The target is a dUTP diphosphatase from a Candidatus Pacearchaeota archaeon, possibly just one domain of it: MNINSKTVKFIKKHNNATIPSRAHSSDSGYDITASDMSVVFNEKTGYISYIAYDTGISIEPPGNMYFLLYPRSSVRKYDLSLCNSVGVIDTSYRGNVVACFTPTFPTKSTDDIIIYNIGDRIAQLIPQLLLDITFEETSDINKTERDDGGFGSSGS

The starting design is a 63-residue minibinder: YDKSIFSKHADAMWANGYDGYKITVKLKVDEGLIVVTDKHPDLDEDDVYVFDAETNDFIEKVN

Folding the sequences together gives this model.
Amino acid sequence: MNINSKTVKFIKKHNNATIPSRAHSSDSGYDITASDMSVVFNEKTGYISYIAYDTGISIEPPGNMYFLLYPRSSVRKYDLSLCNSVGVIDTSYRGNVVACFTPTFPTKSTDDIIIYNIGDRIAQLIPQLLLDITFEETSDINKTERDDGGFGSSGS
Amino acid sequence: YDKSIFSKHADAMWANGYDGYKITVKLKVDEGLIVVTDKHPDLDEDDVYVFDAETNDFIEKVN
């Protein structure tokens, strides 16, 4: 079959699932939409541990492609932080695509925080080329202008 | 939907005496259901309760 990296197969597991989309062809990320929502509570404390948004889709990328799951820039309007910062959706993963968020402050109720709703675009998928590399140990590496000074050295 | 459904269902589960584990309250829009999962601290199995999402009425215990 066509090994064209432009095609990613997907299936809808939920009737209200939406195809990943981007507003502009120049955008690197494809928005994903919540079809189901779960709130997970710690029974001992009553605090919310995380909120899971299930997109209701599963994807089948070509063999040399995988995806990163990133927050959308809109996340700054919400009291949420994406769990694990960036998700990795390996080439062989066929489960539902789910984005999990931790509240930015302790809360026992979703009424106390600003959250994404079912039907919202909650995250984005960024396609990546799978590279096959070999690490080679060496006793010395080249020096650059930034060298080991890149962490806080730029004039603080 | 009313966002308070998540905490209301969690509170109802706590009123029935389980603690120390996770309660998951899932809203399944297509099915009009709320599915509450309670992981037992002393057993290696979950209790699963199903409610009508519009009325909040208990429907069944699945597990």

The site centres on a target strand running from Ser35 to Phe41, flanked by loops that carry Asn15, Glu43, Ile115 and Ile118. The binder's first strand pairs with it through backbone hydrogen bonds, while its first helix lies over the target's Met37, Val39 and Phe41. All structures and shifts in binding described here come from computation, not experiment. Each round alters the parent, meaning the best design so far, and is judged against it.

Q: In round 1, what does p.Lys22Leu/p.Lys26Arg do to the binder's first strand?

A: The pair is predicted to weaken binding greatly. In the parent, Lys22 rests on target Val40 and Lys26 on target Ser38. The variant has no reliable placement, so its contacts cannot tell us which change is responsible.

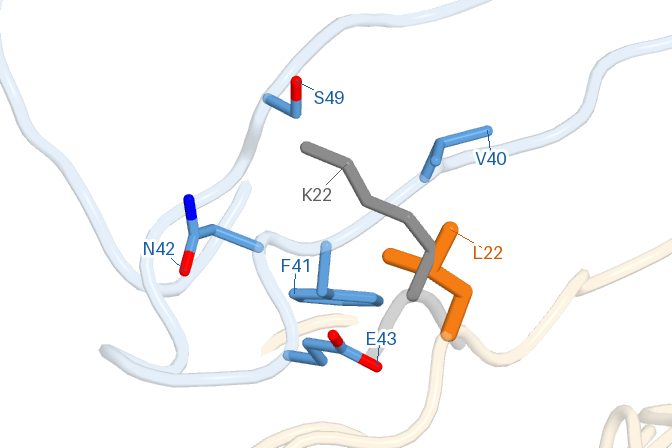
Position 22 in p.Lys22Leu, with the old side chain gray, the new one orange, and target Val40, Phe41, Asn42, Glu43 and Ser49 blue. Only one of the repeated predictions is pictured each time, with dashes for its possible hydrogen bonds; some don't hold up in repeat predictions, and the text doesn't count them.

Q: Round 2 tries p.Val29Asn/p.Asp30Tyr in the loop after that strand. How does it fare?

A: It is a far poorer predicted binder. Val29 lies against target Ile118, and Asp30 hydrogen-bonds to the backbone of target Asn15. Making the first polar and the second bulky could spoil both contacts, though the modelled complex is too uncertain to show this.

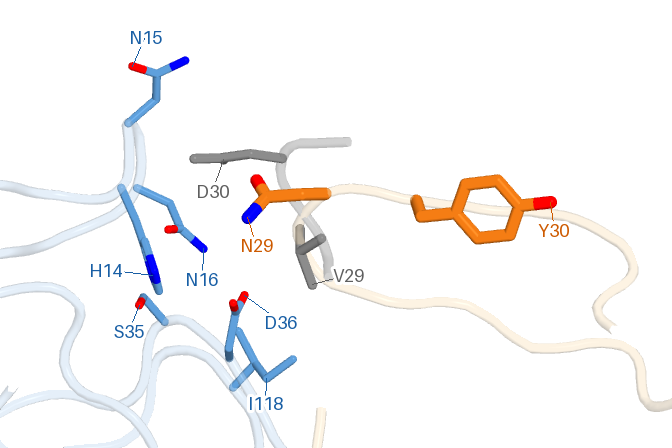
The p.Val29Asn/p.Asp30Tyr variant laid onto the parent's pose, near target His14, Asn15, Asn16, Ser35, Asp36 and Ile118.

Q: What comes of p.Tyr1Phe/p.Lys22Glu in round 3?

A: This design is predicted to bind better and becomes the parent. Tyr1 touches only target Ile118, whereas Phe1 also reaches target Met37 and Asn117. Glu22 keeps the contact with target Val40 despite the reversed charge. A ring without its hydroxyl may settle more easily on this largely hydrophobic patch, but neither change is tested alone.

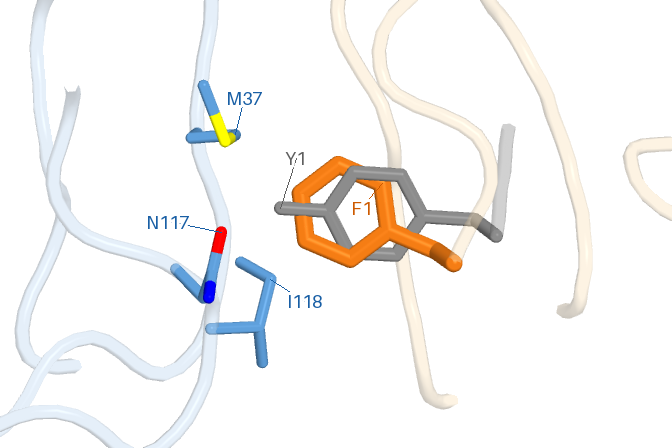
The p.Tyr1Phe change beside target Met37, Asn117 and Ile118.

Q: How does the complex respond to p.Ser4Asn/p.Glu22Leu in round 4?

A: The changes are predicted to destabilize it severely. Ser4, in the first helix, only grazes target Asp111, while Glu22 sits on target Val40. No trustworthy pose emerges. Leucine looks like a natural partner for valine, yet it has now appeared at position 22 in two rejected pairs.

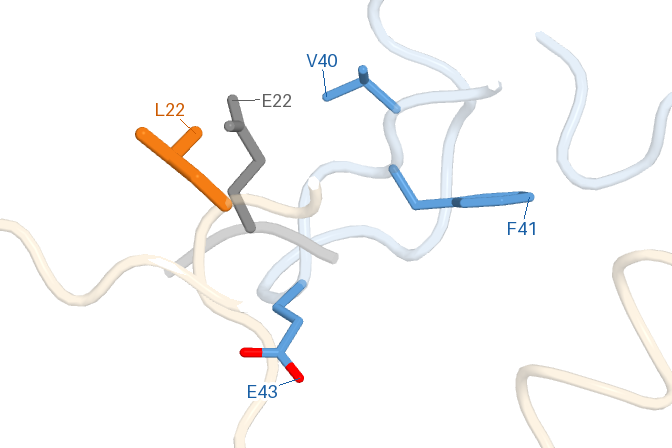
Position 22 in p.Glu22Leu, with the variant laid onto the parent's pose near target Val40, Phe41 and Glu43.

Q: Round 5 brings p.Phe1Gly/p.Leu27Lys. What follows?

A: Predicted binding is much worse, and the binder's position is left unresolved. Glycine removes the ring that meets target Met37, Asn117 and Ile118. Lysine puts a charge beside the same patch, where Leu27 pairs its backbone with target Met37. Either could be costly.

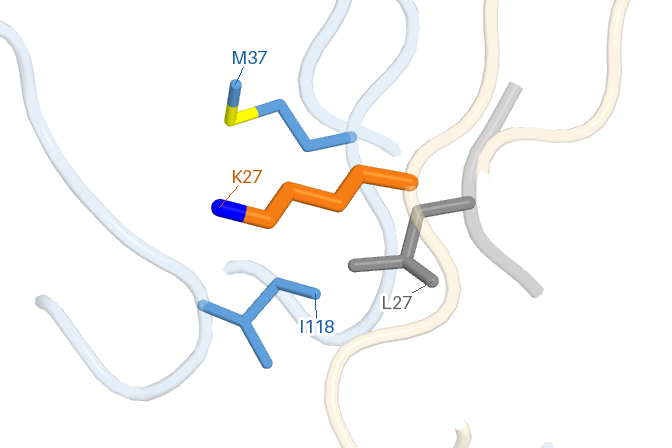
The p.Leu27Lys change beside target Met37 and Ile118.

Q: What is the effect of p.Ser7Lys, in the first helix, in round 6?

A: It is predicted to be tolerated, with no real gain, so the parent stays. Ser7 touches target Ser109 and hydrogen-bonds to it. Lys7 keeps the touch without the bond, which suggests that this bond contributes little.

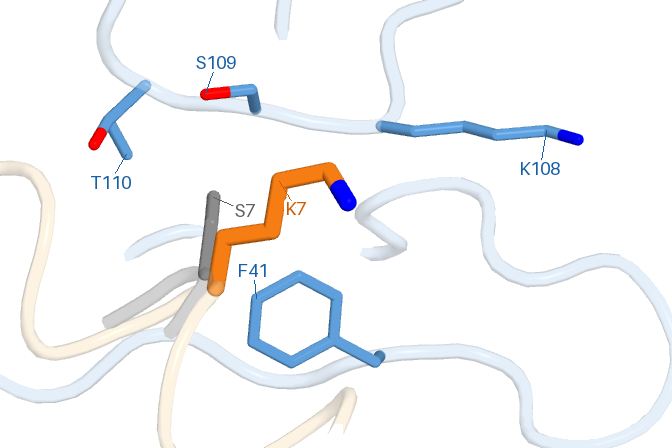
The p.Ser7Lys change among target Phe41, Lys108, Ser109 and Thr110.

Q: Where does p.Asp19Ala/p.Val25Glu take the design in round 7?

A: The pair is predicted to be highly damaging, and no dependable complex is modelled. Asp19, in a loop, merely brushes target Glu43. Val25 lies mid-strand, pairing with target Val39 and touching target Phe41. A carboxylate in those hydrophobic surroundings is the likelier problem, although it is not isolated.

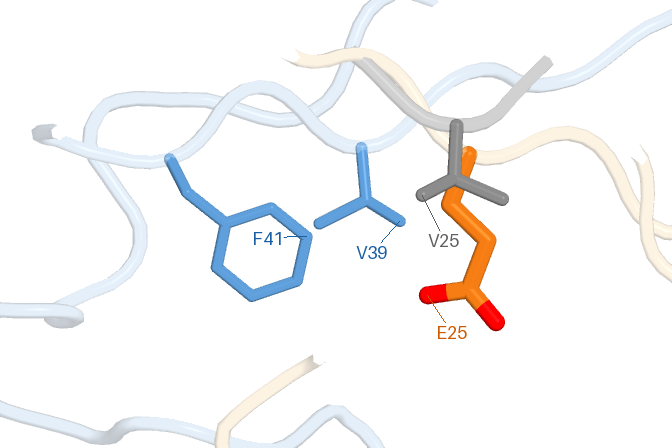
The p.Val25Glu change beside target Val39 and Phe41.

Q: Round 8 combines p.Trp14Phe/p.Ile23Leu. What happens?

A: The combination is predicted to strengthen binding and is carried forward. In the helix, Phe14 covers target Phe41, Glu43 and Gly46, as the tryptophan did. In the strand, Leu23 retains the backbone pairing with target Phe41 and adds a backbone hydrogen bond to target Glu43. Binder Lys3 also gains a bond to the backbone of target Ile113. The two hydrophobic replacements may seat the binder more snugly, but the credit cannot be divided.

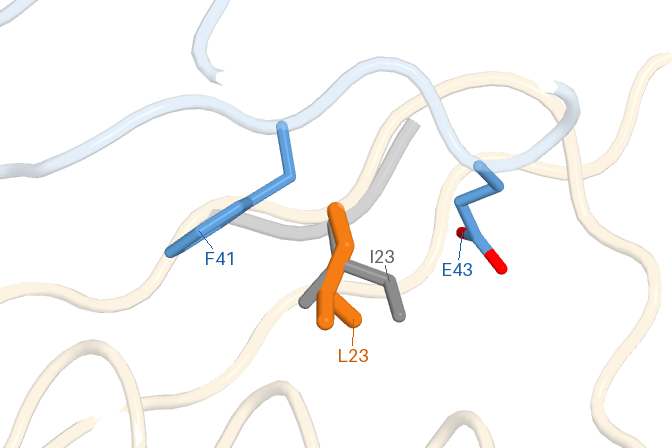
The p.Ile23Leu change beside target Phe41 and Glu43.

Q: What does round 9 show for p.Phe1Asn/p.Glu22Leu?

A: The variant is predicted to bind far worse and cannot be placed with confidence. Asparagine replaces the ring lying on target Met37, Asn117 and Ile118, and leucine again replaces the charged residue over target Val40. Leu22 recurs with different partners and the same outcome, making it a suspect, though the parent's contacts do not explain why.

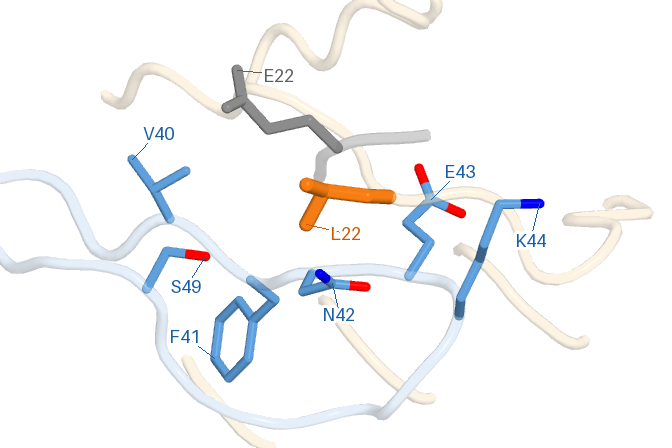
Position 22 in p.Glu22Leu, with the variant laid onto the parent's pose near target Val40, Phe41, Asn42, Glu43, Lys44 and Ser49.

Q: In round 10, how does p.Phe14Ile/p.Asp38Pro compare with the parent?

A: It is a poorer predicted binder. Ile14 loses the ring's contacts with target Phe41 and Gly46 and scarcely reaches target Glu43. Pro38 removes a negative charge near that glutamate, but proline is generally awkward in a strand, and this position is in the binder's second. Binder Phe1 also leaves target Asn117, and binder Leu23 stops resting on target Glu43. Lost aromatic cover, backbone strain or both could be responsible.

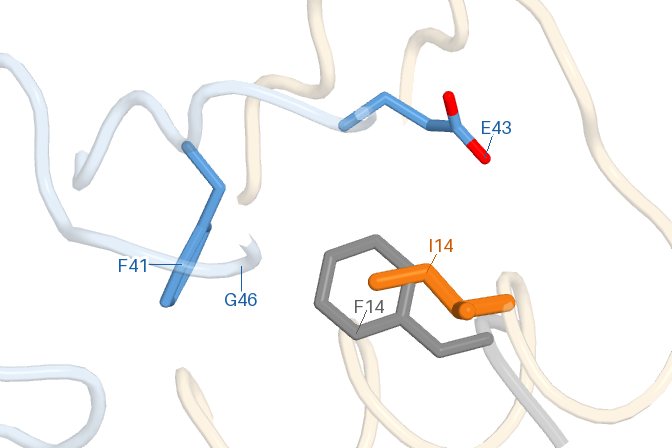
The p.Phe14Ile change beside target Phe41, Glu43 and Gly46.

Q: And p.Asp38Leu on its own, in round 11?

A: This change is predicted to be advantageous and joins the parent. Binder Asp38 sits near the like charge of target Glu43, while Leu38 makes no lasting target contact. Relief of repulsion is a plausible reason; proline removed the charge too, but came with other possible costs.

The surroundings also adjust. Binder Leu23 now leans on target Phe41, and binder Phe14, Tyr21 and Leu23 give up contacts with target Glu43. Binder Glu22 ends up near that glutamate, so some repulsion may remain.

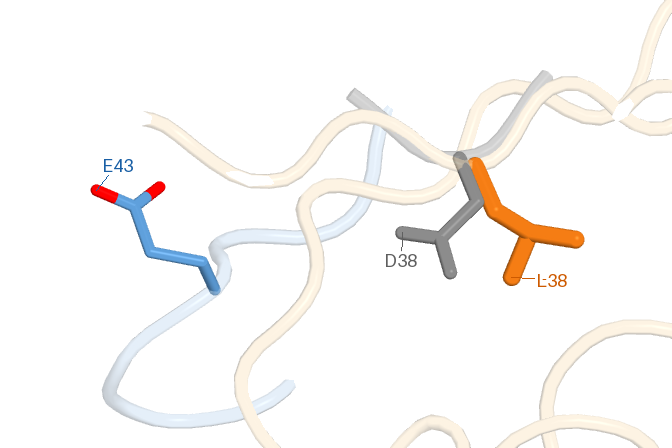
The p.Asp38Leu change near target Glu43.

Q: What does p.Leu23Tyr do in round 12?

A: Predicted binding is essentially unchanged, and Leu23 is kept. Tyr23 preserves both the backbone pairing and the side-chain contact with target Phe41, but binder Phe14 loses touch with target Phe41 and Gly46. The larger ring may simply take over some of its neighbour's role.

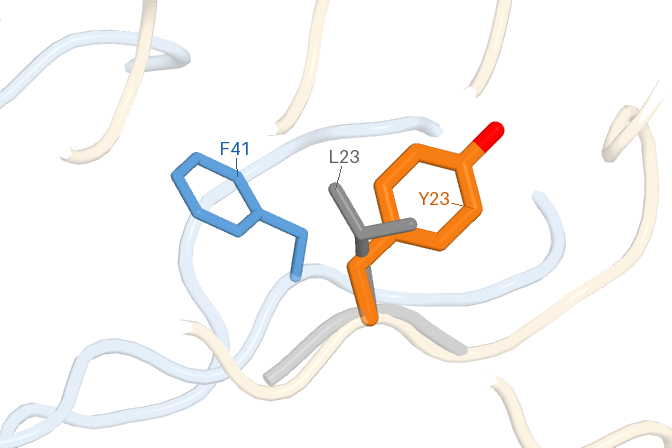
The p.Leu23Tyr change beside target Phe41.

Q: Round 13 tests p.Tyr21Asn/p.Glu22Ala. What is the result?

A: The pair is predicted to destabilize the complex greatly. In the parent, Tyr21 skims target Phe41, Asn42 and Glu43, and Glu22 rests on target Val40. Neither replacement holds a contact, and the binder shifts. Its Lys26 gains a salt bridge with target Asp36 and its Leu23 touches target Glu43, but its Lys3 loses hold of target Thr110, Ile113 and Ile115. Removing the charge near target Glu43 apparently does not offset these losses.

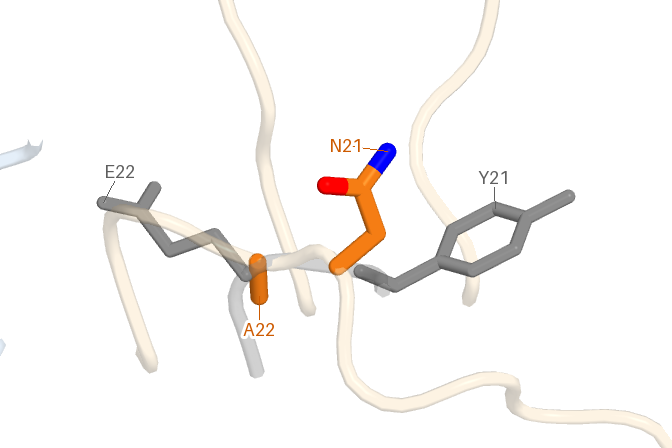
The p.Tyr21Asn/p.Glu22Ala changes, with the old binder laid onto the new pose and no target residue close enough to draw.

Q: How does p.Tyr21Arg/p.Lys28Gln turn out in round 14?

A: It is predicted to bind much worse, with no credible pose. Arginine might seem a good match for target Glu43, and Lys28, in the first strand, has only a glancing contact with target Asp36. Such light contacts do not explain so large a drop.

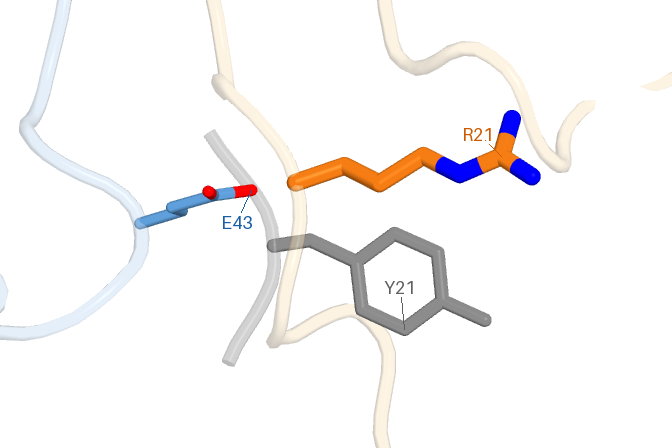
The p.Tyr21Arg change near target Glu43.

Q: What about p.Val25Ala/p.Asp30Leu in round 15?

A: These changes are predicted to weaken binding sharply. The binder adopts a different pose, with Ala25 pairing with target Phe41 where Val25 paired with target Val39. Asp30's contacts with target His14 and Asn15 give way to Leu30's with target Asp36. The valine and the aspartate may help hold the strands in register, but their roles are not separated.

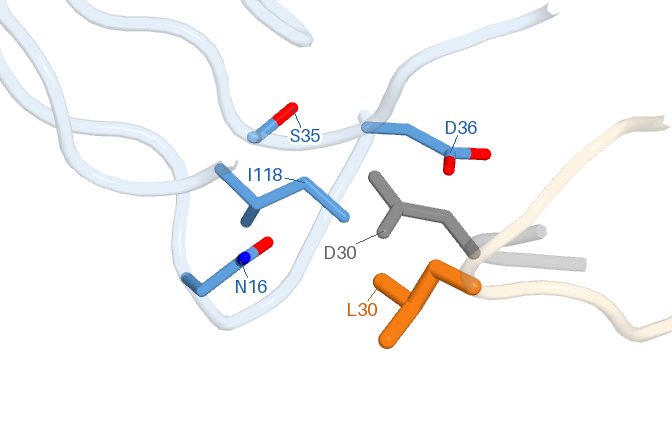
The p.Asp30Leu change, with the old binder laid onto the new pose near target Asn16, Ser35, Asp36 and Ile118.

Q: Round 16 makes the single change p.Leu23Asn. What does it do?

A: It is predicted to be severely damaging. Leu23 pairs with target Phe41 and lies against its ring, whereas the asparagine variant has no convincing placement. Since isoleucine, leucine and tyrosine are all accommodated, this position seems to need a sizeable nonpolar surface that a small amide cannot supply.

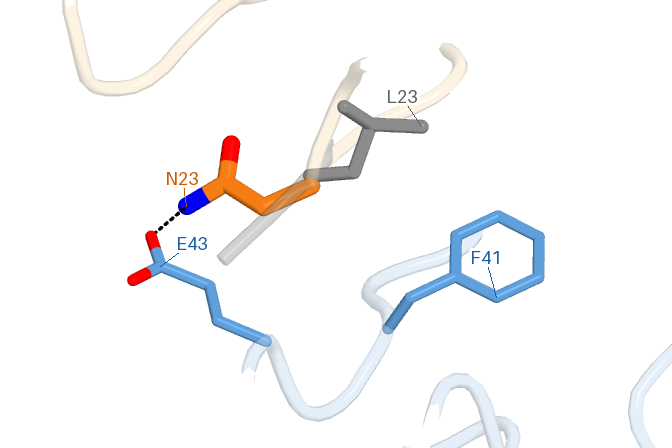
The p.Leu23Asn change beside target Phe41 and Glu43.

Q: In round 17, what comes of p.Lys3Tyr/p.Ser7Gly in the first helix?

A: The variant is predicted to bind about as well as the parent, which is retained. Tyr3 keeps the backbone bond to target Thr110 and the contact with target Ile115. It adds target Met37 and Asn117, and bonds to the backbone of target Ile118 instead of Ile113. Binder Phe6 also reaches target Ser38. Gly7, however, gives up the serine's contact with target Ser109 and its bonds to target Thr110. Gains and losses may cancel, or each may be small.

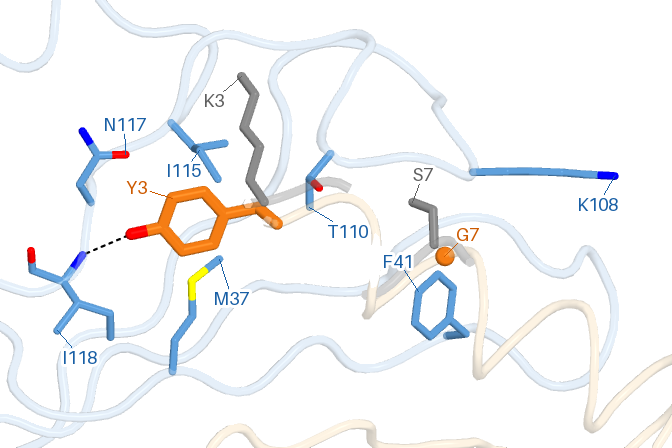
The p.Lys3Tyr/p.Ser7Gly changes among target Met37, Phe41, Lys108, Thr110, Ile115, Asn117 and Ile118.

Q: What happens with p.Phe6Met/p.Val25Met in round 18?

A: This is a much poorer predicted binder. Met6 still touches target Met37 and Val39, and Met25 still pairs with target Val39. Elsewhere, binder Lys3 trades its bond to target Ile113 for one to Asn117, binder Leu27 gains hydrophobic contacts, and binder Lys26 leaves target Ser38. These exchanges do not account for the drop. Flexible methionines may fit less firmly than a ring and a branched side chain.

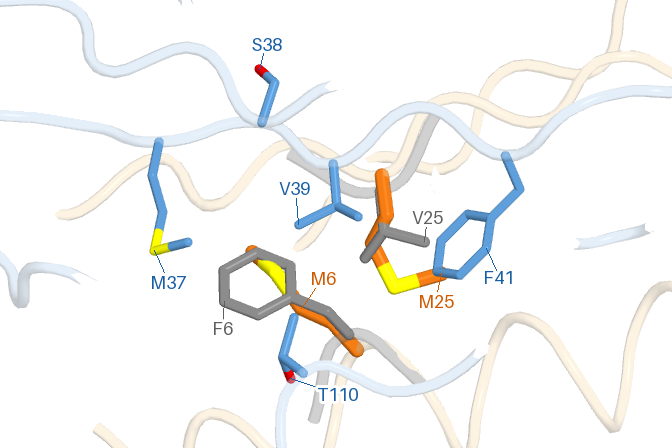
The p.Phe6Met/p.Val25Met changes beside target Met37, Ser38, Val39, Phe41 and Thr110.

Q: How does p.Lys28Met fare in round 19?

A: It is predicted to be neutral and is not adopted. Both side chains only brush target Asp36, so the positive charge here appears dispensable.

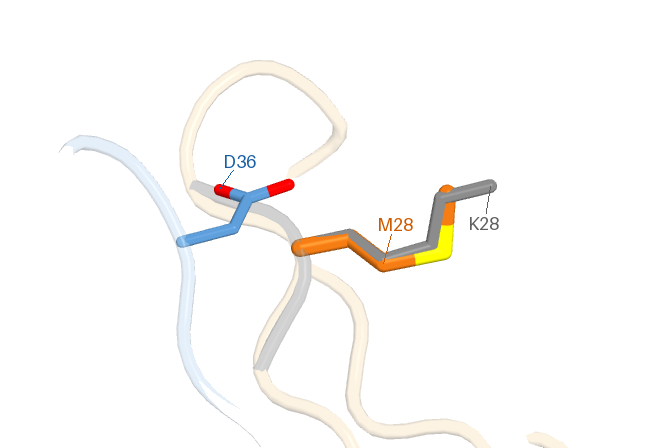
The p.Lys28Met change near target Asp36.

The best design overall comes from round 11 and carries p.Tyr1Phe/p.Trp14Phe/p.Lys22Glu/p.Ile23Leu/p.Asp38Leu. It is predicted to bind far better than the starting design, through a confidently modelled interface: FDKSIFSKHADAMFANGYDGYELTVKLKVDEGLIVVTLKHPDLDEDDVYVFDAETNDFIEKVN

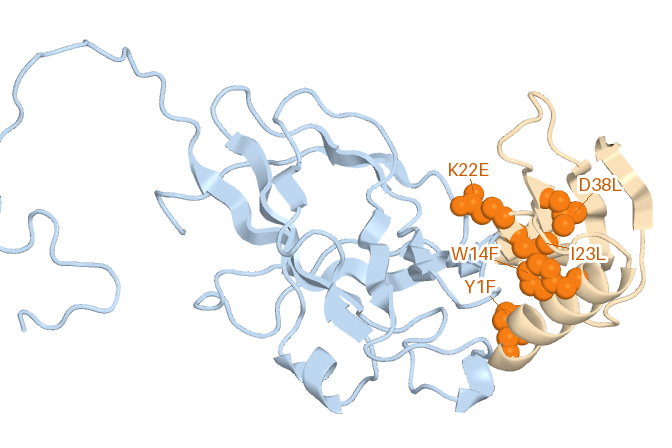
The whole final complex, with the target pale blue, the binder pale orange and side chains that differ from the start as orange spheres.

The predictions favor a binder whose residues 23, 25 and 27 pair in register with target Phe41, Val39 and Met37, backed by hydrophobic side chains. Position 23 gives the clearest lesson: leucine or tyrosine suits target Phe41, and asparagine should be avoided. Valine is the safest choice at binder position 25, since glutamate, alanine and methionine each appear only in pairs with much weaker predicted binding. From the helix, Phe6, Ala10 and an aromatic residue at 14 cover the same target strand.

At the edges, the models favor keeping binder Lys3's hold near target Thr110 and Ile115, Val29 against target Ile118, and Asp30 bonded to target Asn15. They also lean towards Tyr21, a ring at position 1, and a long charged residue at 22 instead of leucine or alanine. That evidence comes from paired changes, and Phe1 is not among the final model's steady contacts. Binder positions 7 and 28 are more forgiving. At binder position 38, near target Glu43, the predictions prefer uncharged leucine to aspartate, even though it makes no steady contact of its own.